User: The target is a lasso peptide biosynthesis PqqD family chaperone from Nostocales.

Target sequence: MPVNISTDYSRIVAAKDQIFSELQGEAVILDIKSGVYYGLNQVGASIWNVIQAPKTVNEIRDALLAEYEVDSQACETDILILLEDLAKNGLIEITNEAAA

Starting minibinder: DLEFLYIFKYYISGVKIKFKGDDEVEITFSRKISEFIKNEELYRLAKIYALKRLYKLIEVMRKEYGKILDKELKETQKKILKILKKLEN

This is the structural model for those sequences.
Amino acid sequence: MPVNISTDYSRIVAAKDQIFSELQGEAVILDIKSGVYYGLNQVGASIWNVIQAPKTVNEIRDALLAEYEVDSQACETDILILLEDLAKNGLIEITNEAAA
Amino acid sequence: DLEFLYIFKYYISGVKIKFKGDDEVEITFSRKISEFIKNEELYRLAKIYALKRLYKLIEVMRKEYGKILDKELKETQKKILKILKKLEN
């Protein structure tokens, strides 16, 4: 099922009950409940480290643009694709807060 | 193949790896990676690459969490080796 993520309002954080390890910039996440492993390449691991605290998509994009020389629009699209995969597999929590 | 390695290194990508018993694995590649896997040989190589990377990352995980999870992680590494033996023959 598609996941609704607002680039401005959704806050994304890594779900609890996972452990992960990193080697040479790549990461793997173990979901302890399911016993399933999720491998992340270097950029995916950077996103995972950024969302250890709640972040919006805009904040994730800004963190990656500060670290990598990439196109802003292509970066945002790829972030959303990864976040959809993580959400579908229960690895992130998404909260949508109403604007004040 | 250089194009194959580029796919795994430079895209924002994830790989889901679920073990099914002792000698089977279900590997789901991200949509972007899947678009580049155009034949059975590339699919086999992608699985081998993913499992070899997972083995190494589990070694790191065992050093960090081994007091709690060593038995489970070691068993997963045994499964990886068995599956790799099948894939590389």

How does this design sit?

Advisor: Structures and outcomes here are all computed, not measured. The binder's first strand pairs with the target, Val15 and Ile17 making backbone hydrogen bonds to target Gly39 and Tyr37. Binder Ile12, in the preceding loop, rests against target Val43, Ile47, Asp78 and Leu82. The binder's third helix covers the target's strands, and both it and the fourth helix touch target Tyr37. This design is the reference until a mutant improves on it.

User: What do Y11K, R53K and V60K do to the binder?

Advisor: Together they are predicted to destabilize the complex. Lys11 keeps the backbone hydrogen bond to target Asn41, and Lys53 the salt bridge to target Glu26. In helix 3, Lys60 trades packing on target Ser21 and Leu23 for contact with Glu22, a possible but unisolated cost.

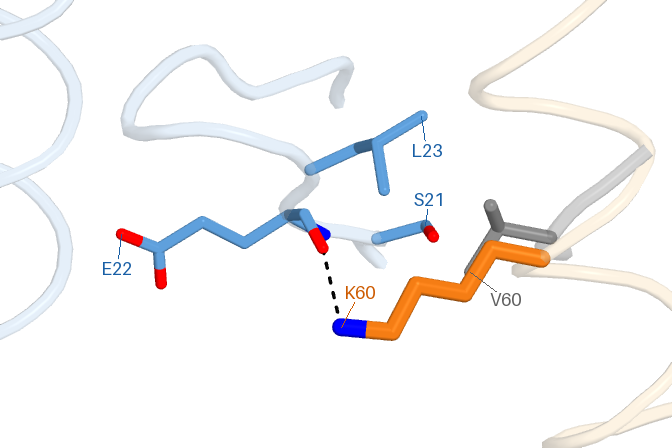
V60K beside target Ser21, Glu22 and Leu23, with the old side chain gray, the new orange and target residues blue. In every panel, a dashed line is a polar contact in that particular model; the discussion ignores those that don't recur across predictions.

User: And I17V with T76W?

Advisor: The calculation strongly disfavors them. Val17 preserves strand pairing, but in helix 4, Trp76 touches target Gly35 and loses threonine's hydrogen bond and packing with target Tyr37. Binder Leu73 also leaves that tyrosine, suggesting tryptophan is too bulky.

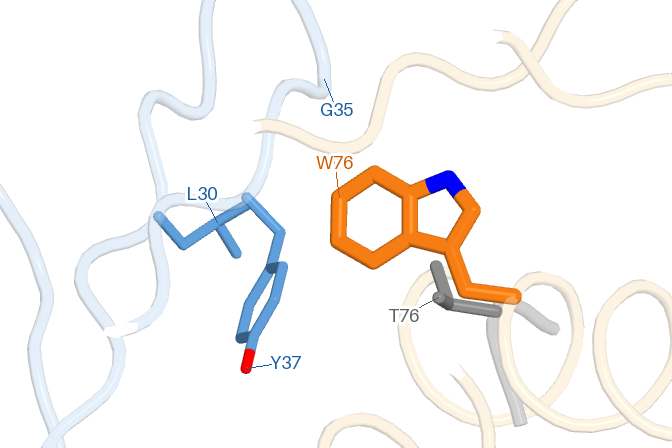
T76W with target Leu30, Gly35 and Tyr37.

User: What about K32I and R53K?

Advisor: They are computed to be about neutral. In helix 2, Ile32 exchanges a salt bridge with target Asp78 for packing on Ile81, perhaps an even trade. Lys53 still pairs with target Glu26. Neither edit is kept.

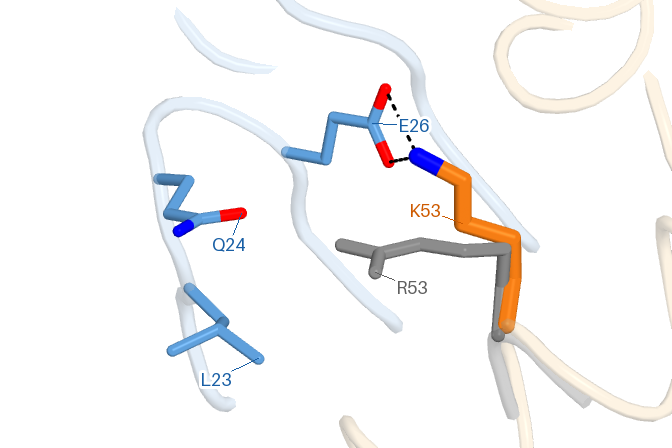
R53K near target Leu23, Gln24 and Glu26.

User: K18R with I58V?

Advisor: Predicted stability hardly changes. Arg18 on the strand still touches target Val36, and Val58 in helix 3 still reaches target Tyr37.

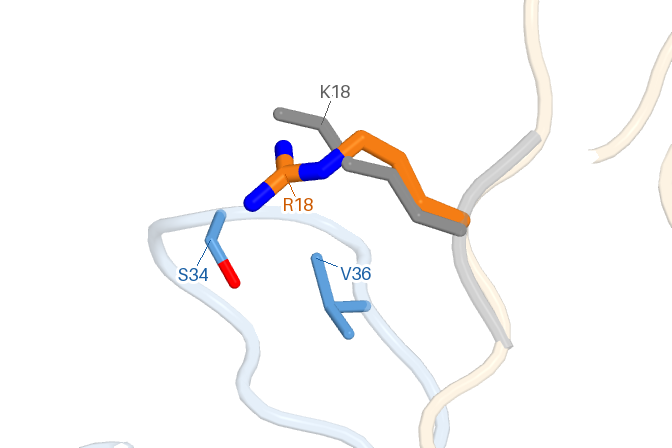
K18R beside target Ser34 and Val36.

User: How do I12H, S13E and M61E fare?

Advisor: They are computed to be highly unfavorable, and the mutant cannot be placed reliably, so its contacts are unknown. Ile12 and Met61 both cover hydrophobic patches in the reference, the latter around target Ile19, Phe20 and Leu30. Polar replacements plausibly suit these poorly.

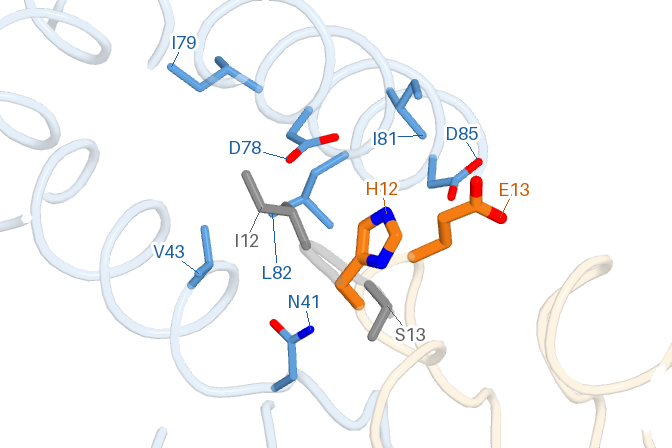
I12H and S13E near target Asn41, Val43, Asp78 and Leu82.

User: K16M, K18Y and V60M?

Advisor: This mutant is predicted to destabilize the complex greatly. Both strand positions retain their packing, but Met16 lacks lysine's hydrogen bond to target Asn89. Met60 keeps target Leu23 while losing Ser21. These modest changes do not fully explain the drop.

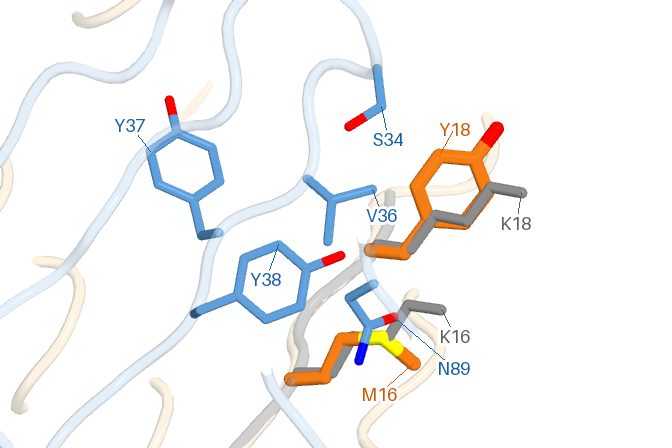
K16M and K18Y with target Val36, Tyr38 and Asn89.

User: What does Y11F do alone?

Advisor: The calculation is essentially indifferent. This loop residue loses its backbone hydrogen bond to target Asn41 and only grazes it, so that bond seems dispensable.

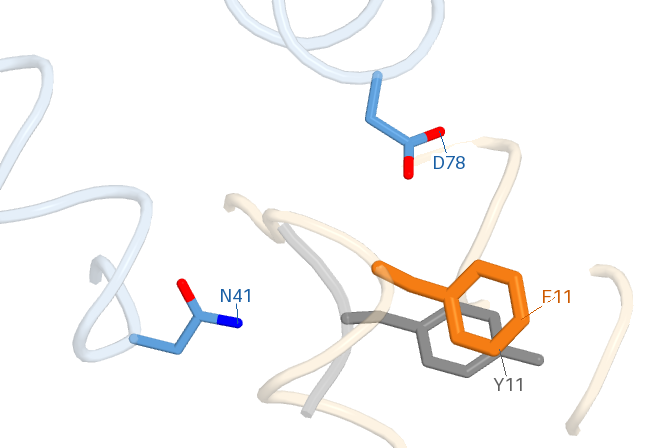
Y11F near target Asn41 and Asp78.

User: And F19Y?

Advisor: It is computed to be unfavorable. Either ring at this strand position lies against target Tyr37, though binder Lys16 loses its packing with target Asn89. The added hydroxyl may be poorly accommodated, but the contacts give no clear cause.

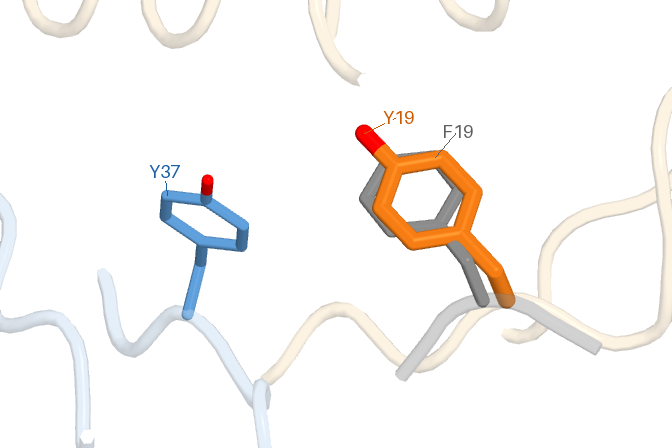
F19Y beside target Tyr37.

User: S13V, R53L and V60N?

Advisor: The calculation disfavors the set. Val13 in the loop makes little contact, like the serine before it. Leu53 touches target Glu26 but cannot form the salt bridge, and Asn60 replaces packing with hydrogen bonds to target Ser21 and Glu22. Either loss could matter.

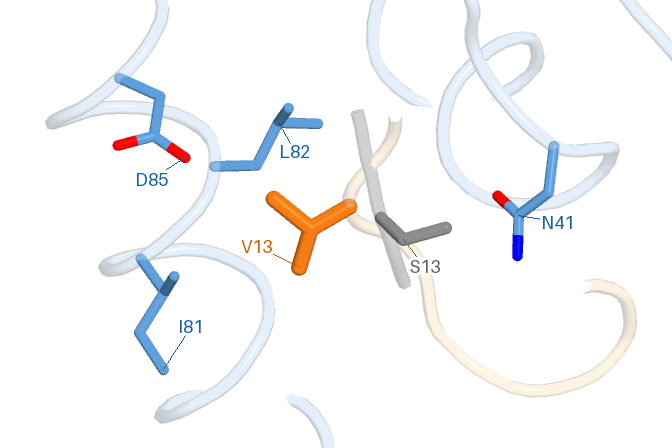
S13V near target Asn41, Leu82 and Asp85.

User: What happens with L73K?

Advisor: It is predicted to destabilize the complex. Leucine in helix 4 rests on target Tyr37, whereas lysine only brushes it. A new hydrogen bond from binder Tyr65 to the backbone of target Phe20 apparently cannot compensate.

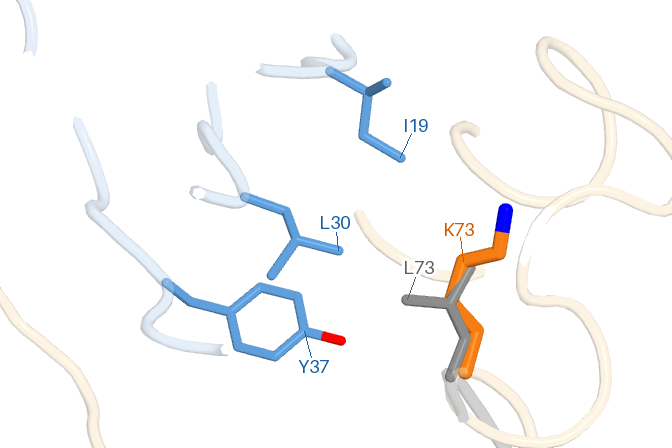
L73K with target Ile19, Leu30 and Tyr37.

User: What happens with G14V?

Advisor: It is predicted to stabilize the complex. Glycine, at the start of the strand, hardly meets the target, while valine reaches target Tyr38, Leu40, Asp85 and Leu86, probably filling a largely hydrophobic hollow. Although binder Lys16 loses packing with target Asn89, this mutant becomes the reference.

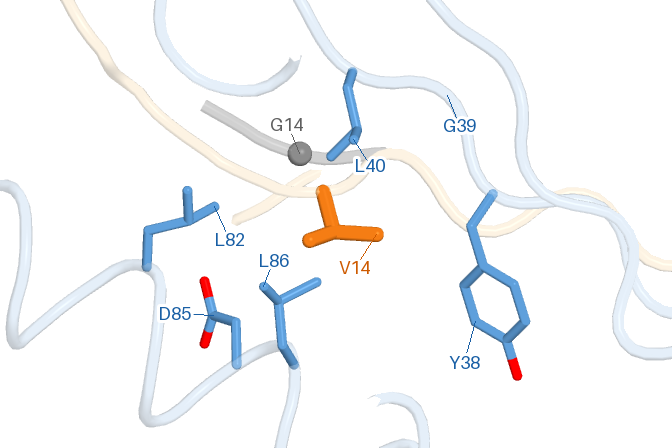
G14V among target Tyr38, Leu40, Asp85 and Leu86.

User: E72I on that background?

Advisor: Its computed effect is negligible, and it is not kept. Glu72 in helix 4 has no lasting contact, and isoleucine only skims target Tyr37. Binder Leu69 gains packing with target Ile19 and Ile32, without evident benefit.

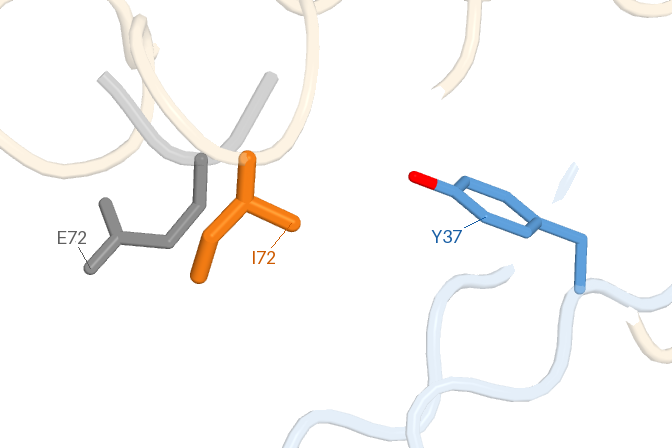
E72I near target Tyr37.

User: R53K, E64H and T76M?

Advisor: These are disfavored by the calculation. Lys53 retains the salt bridge, and His64 loses only glancing contacts from helix 3. Met76 touches target Tyr37 without threonine's hydrogen bond, and binder Leu73 again loses that ring. The parallel with tryptophan points tentatively to position 76.

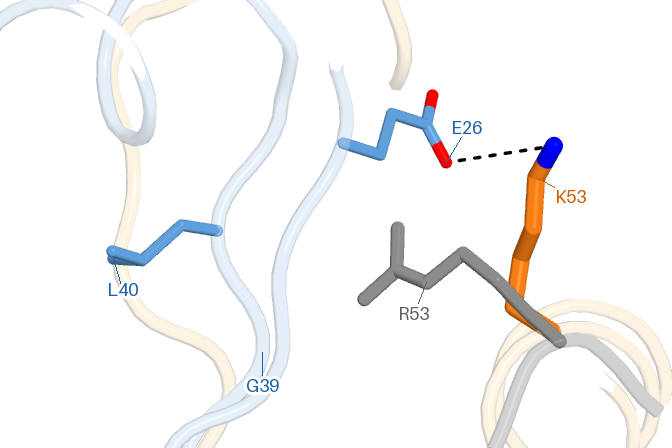
R53K with target Glu26, Gly39 and Leu40.

User: How about K9Q with I12P?

Advisor: The pair is computed to be favorable, and both join Val14 in the reference. Gln9 in helix 1 stays peripheral. Pro12 keeps target Val43, Asp78 and Leu82 and regains Ile47, while binder Ser13 gains hydrogen bonds to target Asn41, including one between backbones. Proline may hold the loop in a suitable shape, outweighing binder Leu57's lost hydrogen bond to target Ser21, though neither edit is tested alone.

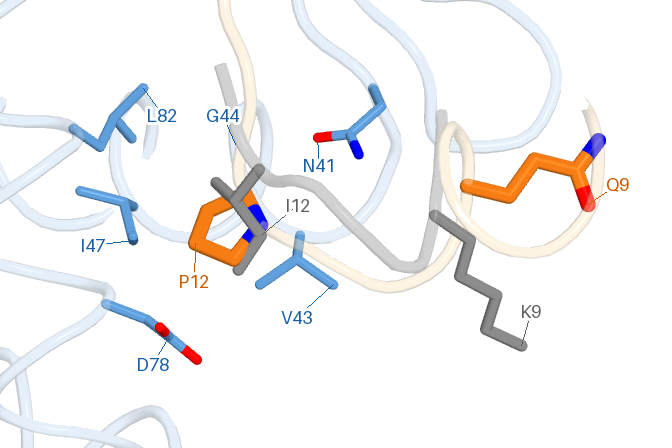
I12P and K9Q near target Asn41, Val43, Ile47 and Leu82.

User: P12S, K16Q and Y65V?

Advisor: They are predicted to destabilize the complex, so the reference stands. Ser12 leaves proline's hydrophobic patch, binder Ser13 loses part of its bonding to target Asn41, and Val65 scarcely reaches target Ile19, where tyrosine packed. Gln16's new hydrogen bond to target Asn89 seems insufficient to offset this.

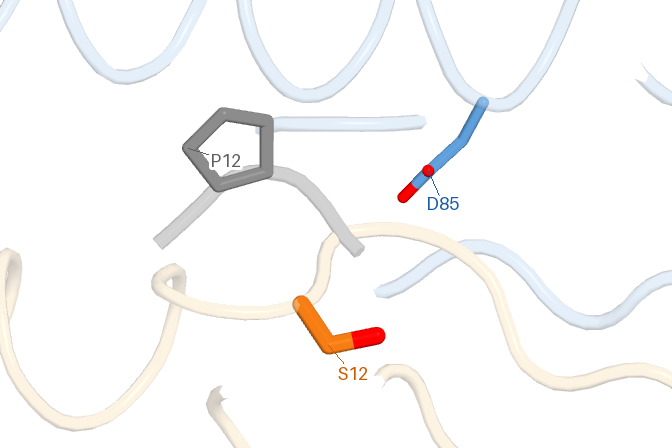
P12S near target Asp85, with the old binder laid onto the new pose.

User: D1S, F8Y and R31K?

Advisor: The calculation favors them, and all are kept. Position 1 stays off the interface. Tyr8 in helix 1 retains the backbone hydrogen bond to target Asn41 and adds packing there and on target Glu26, while binder Tyr11 gains target Asp78. Arg31 lay near target Lys88, but Lys31 makes no persistent contact, possibly easing repulsion. The credit cannot be divided.

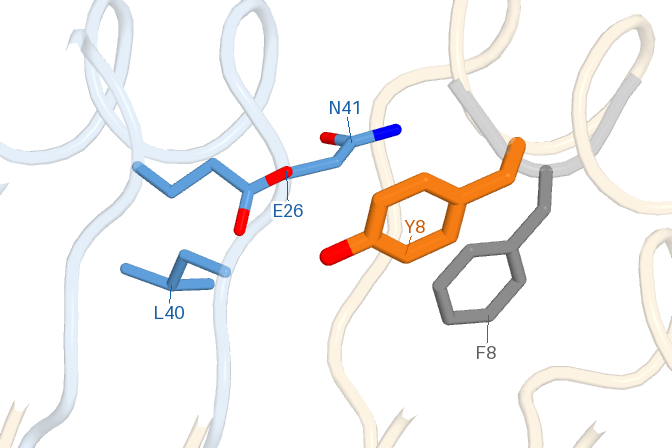
F8Y with target Glu26, Leu40 and Asn41.

User: Which design is best overall?

Advisor: The one carrying D1S, F8Y, K9Q, I12P, G14V and R31K, computed to be far more favorable than the start, with a confidently modelled interface.

Its sequence: SLEFLYIYQYYPSVVKIKFKGDDEVEITFSKKISEFIKNEELYRLAKIYALKRLYKLIEVMRKEYGKILDKELKETQKKILKILKKLEN

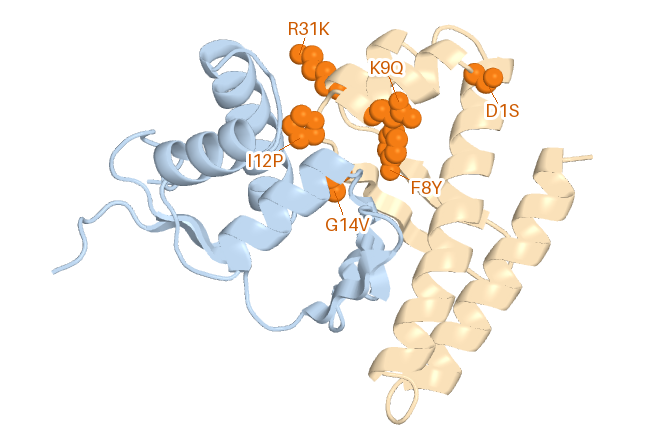
The final complex, with the target pale blue, the binder pale orange and side chains that differ from the start as orange spheres.

User: What does this target want from a binder?

Advisor: The predictions favor a strand paired with target Tyr37 and Gly39 through binder positions 15 and 17, with valine at 14 reaching toward target Leu40 and Leu86. That valine is the only gain traced to a single edit. Combined edits support proline at 12 on the hydrophobic helical patch, Ser13 bonded to target Asn41, and tyrosine at 8.

Around target Tyr37, they favor binder Phe19, Leu73 and a small hydrogen-bonding Thr76. Helix 3 appears to suit a positive charge at 53 facing target Glu26, plus nonpolar Val60 and Met61 over the target's strands.

They disfavor tyrosine at 19 and lysine at 73. Less certainly, because the edits came in groups, they argue against polar residues at 12 or 61, bulky ones at 76, and longer or polar ones at 60.